# Designing a nanobody against a streptococcal PaaI family thioesterase

The target is a PaaI family thioesterase from Streptococcus.

Target sequence: MKDLKLTQIVAFDNAIIEEVGEGHVLVSTVVGQQSLNIYGHAHGGYLFTLCDEVSGLTAMTVGCDTVTIQSNINYLKAAKVGQKLWIQSNMLHNGRTTKVIEVTIKNEGANLLVKGTFTMFVTGLRDSKEDEV

Starting nanobody: QVQLVESGGGLVQAGGSLRLSCTASGRTDGIFLQAWFRQAPGKEREFLATVLHRTGNTYYMDSVKGRFTISRDKGKNTVYLQMDSLKPEDTAVYYCTAWDWETDGDNYWGQGTQVTVSS

This is the structural model for those sequences.
Amino acid sequence: MKDLKLTQIVAFDNAIIEEVGEGHVLVSTVVGQQSLNIYGHAHGGYLFTLCDEVSGLTAMTVGCDTVTIQSNINYLKAAKVGQKLWIQSNMLHNGRTTKVIEVTIKNEGANLLVKGTFTMFVTGLRDSKEDEV
Amino acid sequence: QVQLVESGGGLVQAGGSLRLSCTASGRTDGIFLQAWFRQAPGKEREFLATVLHRTGNTYYMDSVKGRFTISRDKGKNTVYLQMDSLKPEDTAVYYCTAWDWETDGDNYWGQGTQVTVSS
């Protein structure tokens, strides 16, 4: 019987919020050795985690705390260790109770690596004191 | 719609310098990132440098750090690539690109400008 082992994943050790707008977020990161699957490519869960975090940040730009209730993701091209990734979001629907956010990951060559859609459920509003000024 | 027009390419001797320009026109308010790429004959398109609009932060491919400098003139809607210490292997068509907050998968690209470095 072979020994099975869980992969350890680090997702946010070097991620940077690069640009922010209303309904938009850009994050960059470099794929690290601790973000790889057993085949030496960026782990699908690592890429998903980047997209999910950016979706949550995007909801915050319109004043909402949220949780993810649904997502669809397509892994279109592999990402490799040392590659710089650009994670970009766009809010497609800004409803009172739900937000729909599209997220993409591109590499430095502008190749689309991942495309996903995240449905966020509003759990609360952010502190309005930060928004009054 | 955004239109990007590159200029400043040409013939230069090895060790020389060129400054490329990329002027954006149209609906430019949604642009958050501009970058330079190049493509030599028979090779894949290669990233060179990025500048972010809001922060002004820049990023470079390792092989061009110290030789190439990206900069932006907000008043002219123009991004520059200063290229110093040019080598024959820098010969390529140089493209600028602009990324808009829309995520339909497409970026805006210019038509390119030829840079030829002779020995």
């Amino acid at each position: 019987m072979k020994d099975l082992k869980l992969t350890q994943i680090v997702a946010f050790d070097n991620a940077i919020i690069e640009e922010v707008g209303e309904g938009h977020v850009l994050v960059s990161t470099v794929v690290g050795q601790q973000s790889l699957n057993i085949y030496g490519h960026a782990h699908g869960g690592y890429l998903f985690t980047l997209c999910d975090e950016v979706s949550g940040l995007t909801a915050m730009t319109v004043g909402c705390d949220t949780v993810t209730i649904q997502s669809n993701i397509n892994y279109l091209k592999a990402a490799k260790v040392g590659q710089k990734l650009w994670i970009q979001s766009n809010m497609l629907h800004n409803g009172r109770t739900t937000k729909v956010i599209e997220v993409t990951i591109k590499n430095e060559g502008a190749n689309l690596l991942v495309k996903g859609t995240f449905t966020m459920f509003v759990t609360g509003l952010r502190d309005s004191k930060e928004d009054e000024v | 719609q955004v239109q990007l027009v590159e200029s400043g390419g040409g013939l230069v001797q090895a060790g020389g310098s060129l400054r490329l320009s990329c002027t954006a026109s149209g609906r430019t308010d949604g642009i958050f990132l501009q970058a330079w790429f190049r493509q030599a004959p028979g090779k894949e398109r290669e990233f060179l440098a990025t500048v972010l609009h809001r922060t002004g932060n820049t990023y470079y491919m390792d092989s061009v750090k110290g030789r190439f400098t990206i900069s932006r003139d907000k008043g002219k809607n123009t991004v520059y690539l200063q290229m110093d210490s040019l080598k024959p292997e820098d010969t390529a068509v140089y493209y600028c690109t602009a990324w808009d907050w829309e995520t339909d998968g497409d970026n805006y690209w210019g038509q390119g400008t030829q840079v030829t470095v002779s020995s």

Every structure and binding outcome described here comes from computation, not from experiment.

## Round 1: E102R + D104S

In the binder's CDR3, E102 grazes target N90, and D104 lies at the edge of target E102 and K115. Predicted affinity increases, and this design becomes the current lead. S104 hydrogen-bonds to target E102, while R102 finds no lasting partner and binder R54 loses its bond to target V20. Removing acidic side chains near a target glutamate may relieve repulsion, though neither edit is tested alone.

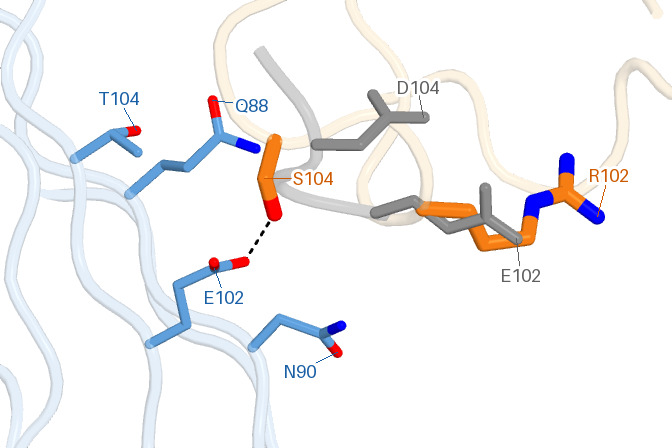
E102R + D104S near target Q88, N90, E102 and T104, with old side chains gray, new ones orange and target residues blue. Only one of the repeated predictions is pictured each time, with dashes for its possible hydrogen bonds; the discussion ignores those that don't recur across predictions.

## Round 2: L52R + G105E

L52 in CDR2 rests against target E18, E19 and W86, and G105 in CDR3 skims target T104 and K106. The pair is inferior by the score and is dropped. R52 forms a salt bridge with target E18, and E105 with target K115. However, position 52 leaves W86, E105 approaches the like-charged target E102, and CDR2 loses hydrogen bonds to E18 and E19. These costs probably outweigh the new bridges.

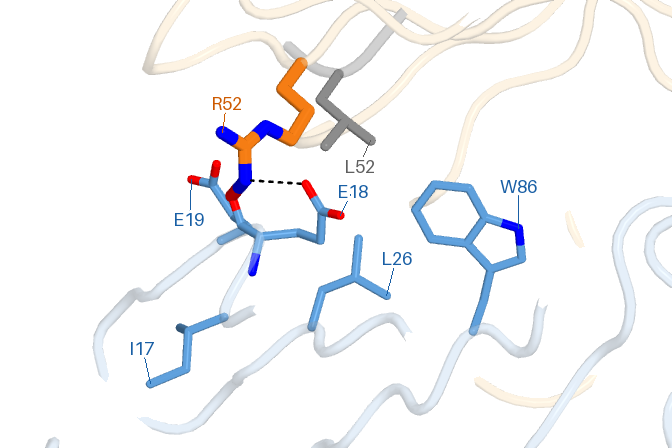
L52R beside target E18, E19, L26 and W86.

## Round 3: N57R

N57 in CDR2 only just reaches target E18. The variant is expected to be a stronger binder and takes over as the current lead. R57 forms a salt bridge with E18. The longer, positive side chain likely helps because it reaches this glutamate without sacrificing existing packing.

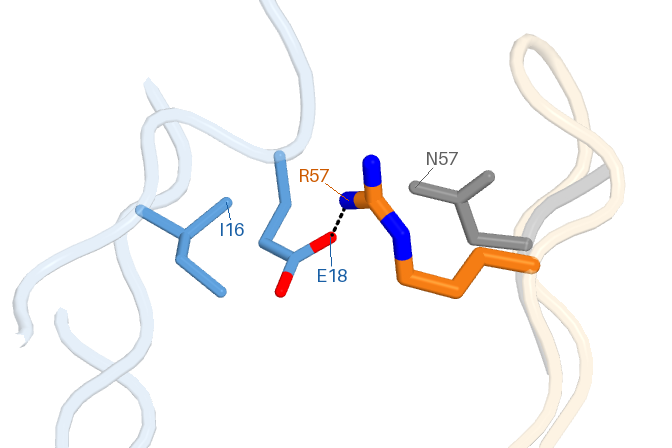
N57R with target I16 and E18.

## Round 4: W101R

W101 in CDR3 lies against target H24. Predicted affinity decreases, so tryptophan stays. R101 still meets H24, and binder F32 now touches it too. The contacts do not explain the decline.

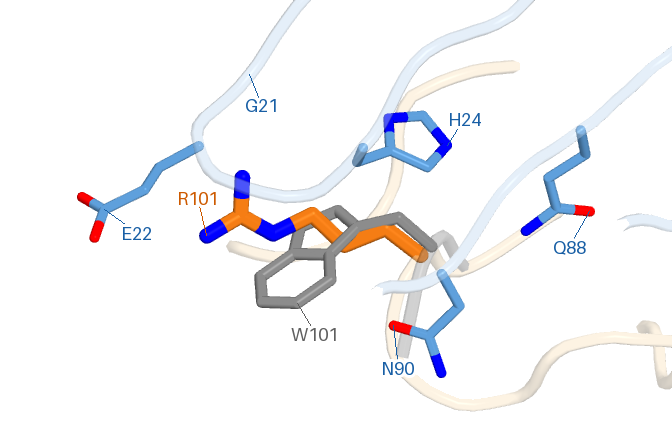
W101R near target H24, Q88 and N90.

## Round 5: T50I + L52Q

Both CDR2 residues sit against target W86, and L52 also touches target E18. The result is far inferior by the score and is discarded. No reliable binding arrangement emerges, so new contacts cannot be read. Polar glutamine may suit W86 poorly, or the larger isoleucine may crowd it.

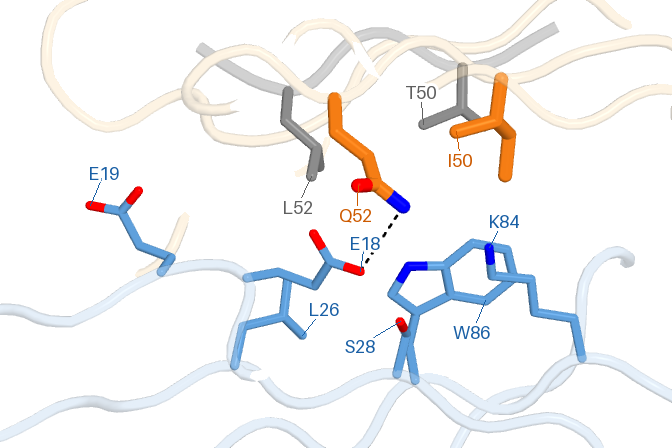
T50I + L52Q with target E18, E19 and W86.

## Round 6: L33F + W101T

L33 in CDR1 contacts target W86, while binder W101 leans on target H24. This variant is expected to be a much weaker binder, and the current lead stands. Its placement on the target is too uncertain to interpret. Added bulk at 33 and lost surface at 101 are both possible causes.

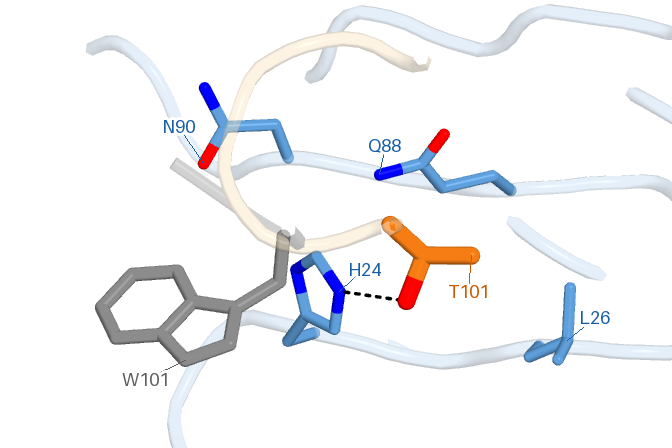
W101T near target H24, L26, Q88 and N90.

## Round 7: W99D + W101E

In CDR3, W99 nestles among target W86, K106 and A110, and W101 meets target H24. Predicted affinity decreases sharply, and neither edit is kept. E101 retains the H24 contact, but D99 merely brushes K106. Losing the broad ring at 99 is a plausible cause, although the two edits cannot be separated.

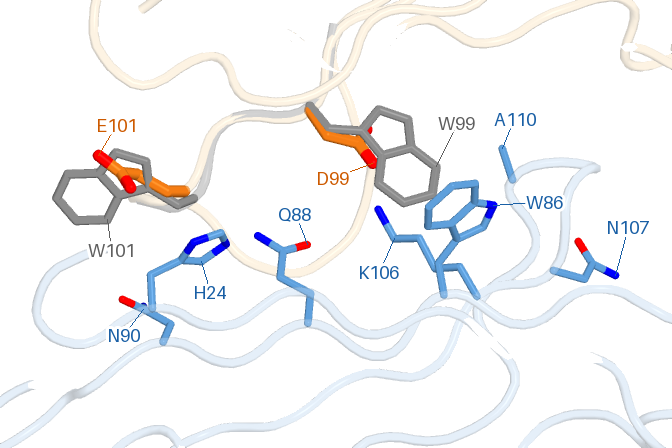
W99D + W101E among target H24, W86, K106 and A110.

## Round 8: L52Q + T55N

In CDR2, L52 touches target E18 and W86, while T55 has only glancing contact with target E18 and E19. By the score the pair is far inferior, and it is set aside. The modelled complex is unreliable. L52Q is shared with round 5, which casts suspicion on it without isolating it.

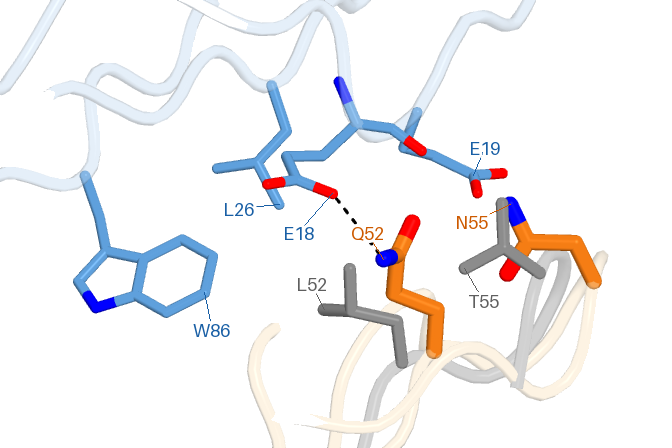
L52Q + T55N beside target E18, E19, L26 and W86.

## Round 9: F32I + R54K

F32 in CDR1 lies against target E19, L26 and Q88, and R54 in CDR2 has a backbone hydrogen bond with E19. The design is superior by the score and becomes the current lead. I32 keeps L26 and Q88. K54 keeps the backbone bond, settles against E19 and hydrogen-bonds to the backbone of target V20, while binder W101 gains a hydrogen bond to target H24. The smaller side chains may let the loops fit more closely, but credit belongs to the pair.

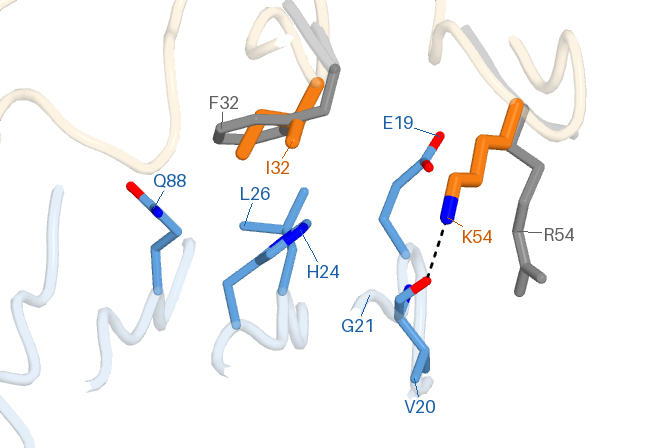
F32I + R54K with target E19, V20, H24, L26 and Q88.

## Round 10: G105A

Binder G105 makes a backbone hydrogen bond with target K106. Predicted affinity is about the same, so glycine remains. A105 only skims target K106 and L112, and binder W101 loses its hydrogen bond to target H24. Gains elsewhere, including binder W99 meeting target Q88 and T104, may compensate.

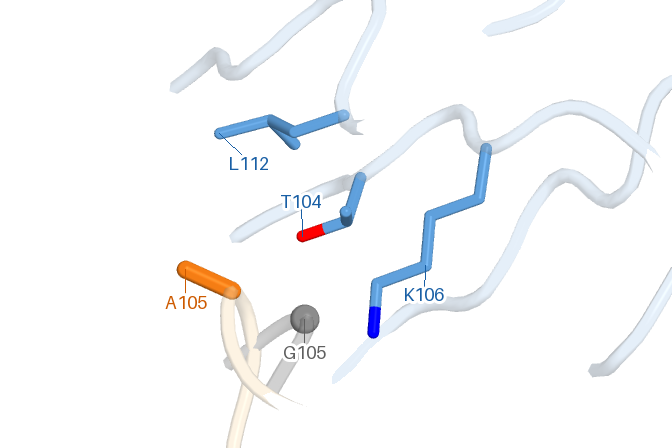
G105A near target T104, K106 and L112.

## Round 11: D106R + N107R

In CDR3, D106 lightly touches target K106, and N107 hydrogen-bonds to it. A much weaker binder is expected, and both edits are dropped. R106 stays marginal, R107 rests on target A110 without the bond to K106, and binder W101 loses its bond to target H24. Arginine is a poor partner for lysine, so lost bonding and charge repulsion probably contribute.

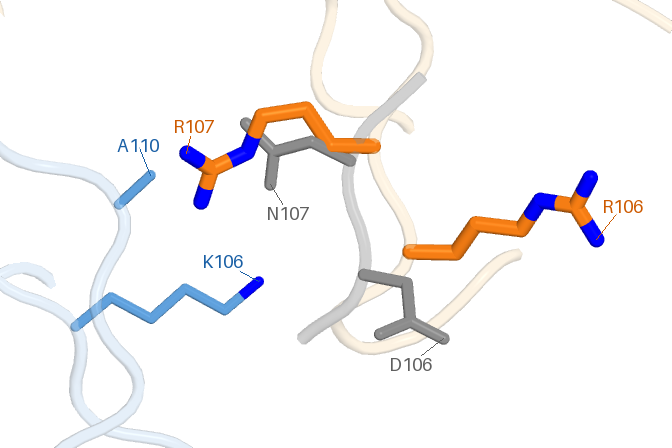
D106R + N107R with target K106 and A110.

## Round 12: W101T + T103P

Binder W101 hydrogen-bonds to target H24 and lies against H24 and N90, whereas nearby T103 in CDR3 has no regular partner. The variant is inferior by the score and is not kept. P103 spreads over target Q88, S89, N90, E102 and T104, but T101 retains only packing with H24, and binder G105 loses its bond to target K106. The added contacts apparently fail to cover the losses.

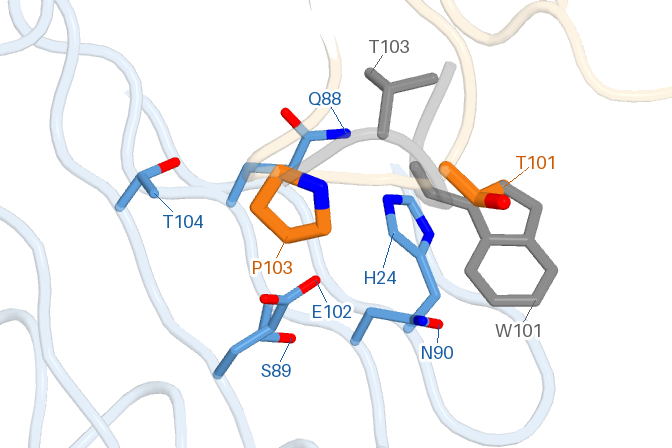
W101T + T103P among target H24, Q88, N90, E102 and T104.

## Round 13: D29S + W101T

D29 in CDR1 makes no consistent target contact, while binder W101 engages target H24 and N90. Predicted affinity decreases greatly, leaving the current lead in place. S29 is also unengaged, and T101 only rests against H24. Threonine may be too small to replace the ring, though an indirect effect of D29S is possible.

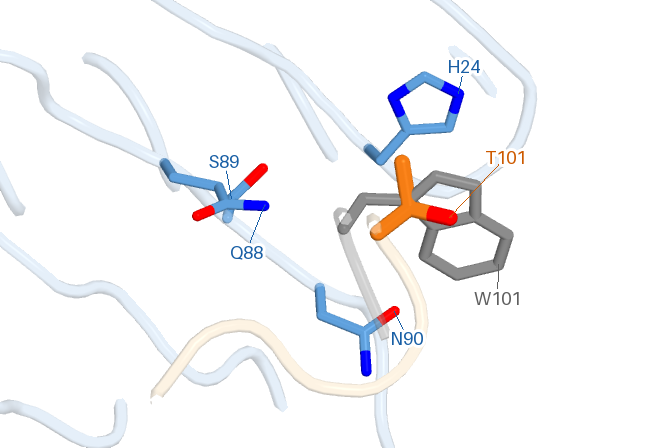
W101T beside target H24, Q88, S89 and N90.

## Round 14: W101R

The edit from round 4 returns in a design where W101 touches target N90 and hydrogen-bonds to target H24. This time it is roughly level by the score, and tryptophan is retained. R101 lies along target H24, Q88 and N90. Binder T55 gains bonds to target E19, while binder S104 loses its bond to target E102. Long arginine seems able to stand in for tryptophan in some surroundings only.

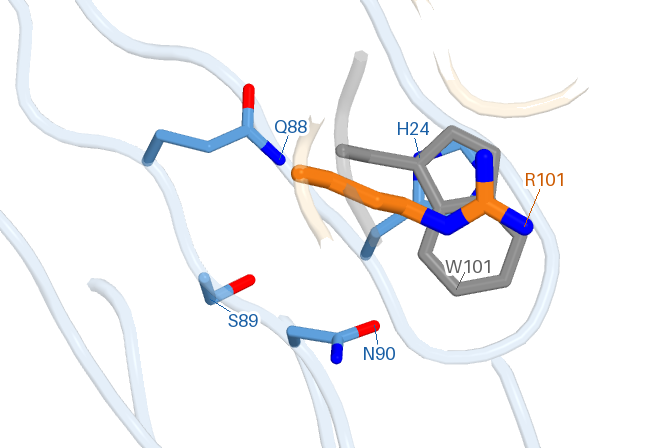
W101R with target H24, Q88, S89 and N90.

## Round 15: L52F

Binder L52 fits against target E18 and W86. The variant is expected to be a far weaker binder and is rejected. F52 keeps both contacts and adds target L26, but binder L33 and T50 come away from W86. Binder Y59 trades its hydrogen bond with E18 for one with target E108, and binder R57 nears the positive target K84. The larger ring probably displaces its neighbours, so hydrophobicity alone seems insufficient here.

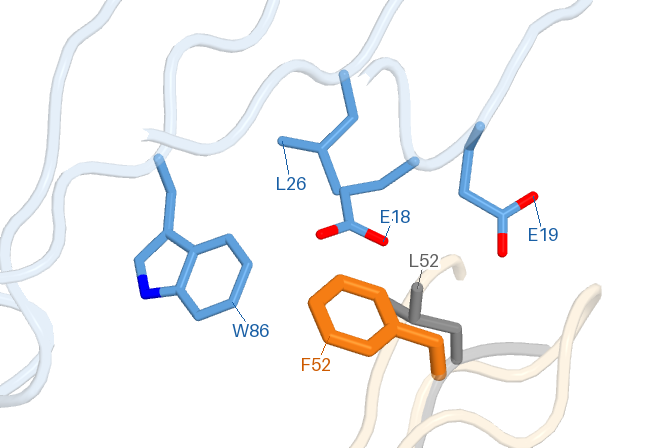
L52F among target E18, E19, L26 and W86.

## Round 16: D29S + T103P

Neither binder residue holds a lasting contact with the target. Predicted affinity hardly moves, and the current lead is unchanged. P103 again covers the target strands around Q88 and T104, perhaps offsetting hydrogen bonds lost by binder W101 and G105. Since these edits are tolerated together, W101T is the likelier cause of the declines in rounds 12 and 13.

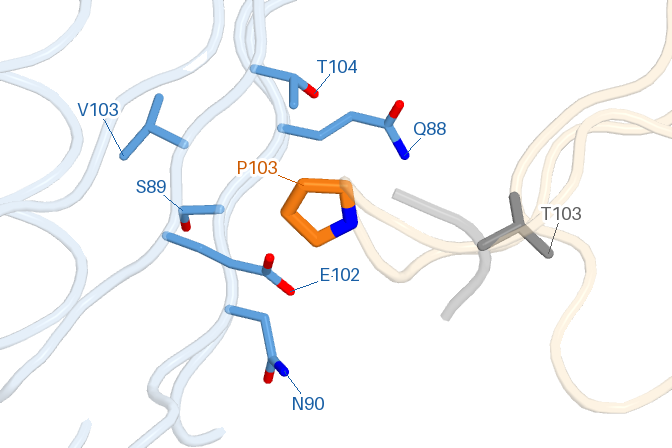
T103P near target Q88, N90, E102 and T104, with the old binder laid onto the new pose.

## Round 17: Y59W

Y59 in CDR2 hydrogen-bonds to target E18 and lies across target E18, K84 and W86. The two designs are comparable by the score, so tyrosine stays. W59 preserves that packing without the hydrogen bond, suggesting that the aromatic surface matters more than the hydroxyl.

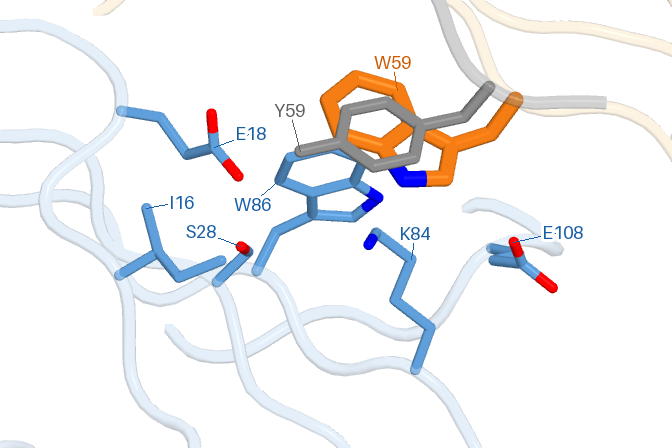
Y59W beside target E18, K84 and W86.

## Round 18: G105S

Binder G105 meets target K106 through a backbone hydrogen bond. The variant is expected to bind about equally well and is not adopted. S105 hydrogen-bonds to target K115 instead, which may be an even exchange.

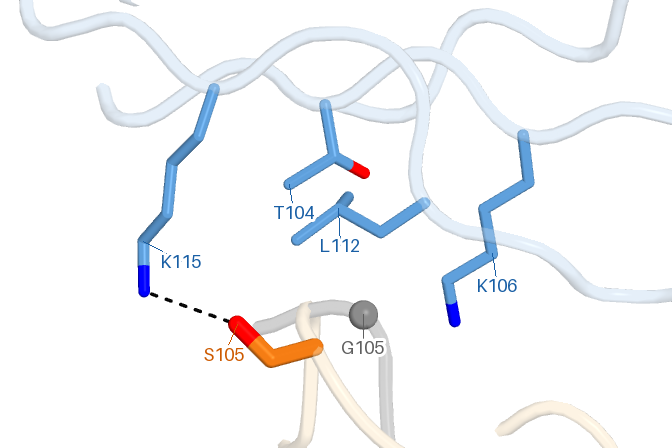
G105S near target T104, K106, L112 and K115.

## The final design

The best design carries F32I + R54K + N57R + E102R + D104S, from rounds 1, 3 and 9. It is far superior to the start by the score, and its interface is predicted with moderate confidence.

Final nanobody: QVQLVESGGGLVQAGGSLRLSCTASGRTDGIILQAWFRQAPGKEREFLATVLHKTGRTYYMDSVKGRFTISRDKGKNTVYLQMDSLKPEDTAVYYCTAWDWRTSGDNYWGQGTQVTVSS

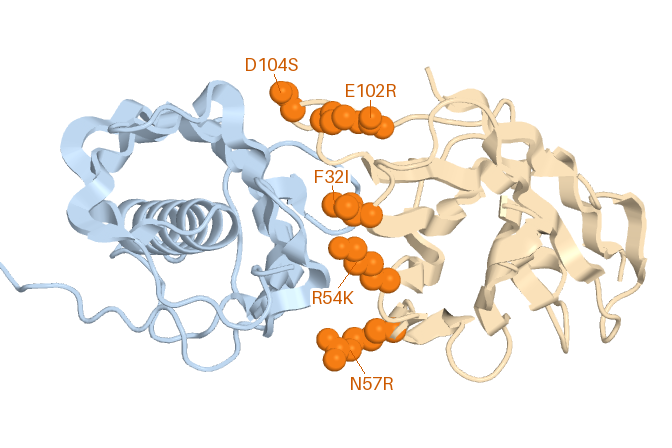
The whole final complex, with the target pale blue, the binder pale orange and side chains that differ from the start as orange spheres.

## What this target wants from a binder

The predictions favor close packing around target W86 by binder L33, T50, L52, Y59 and W99. Position 52 does best with leucine, 59 accepts either aromatic residue tried, and 99 is best left as tryptophan. Binder 101 favors a large side chain against target H24, most dependably tryptophan, while 105 tolerates small residues.

Around this core, the favored design sets R57 against target E18, K54 against target E19 and V20, and I32 against target L26 and Q88. Neutral polar S104 and N107 supply hydrogen bonds to target E102 and K106, respectively.

The predictions disfavor arginine or phenylalanine at binder 52. On the less certain evidence of paired edits, they also disfavor glutamine there, threonine at 101, acids at 99 and 101, and arginines facing target K106.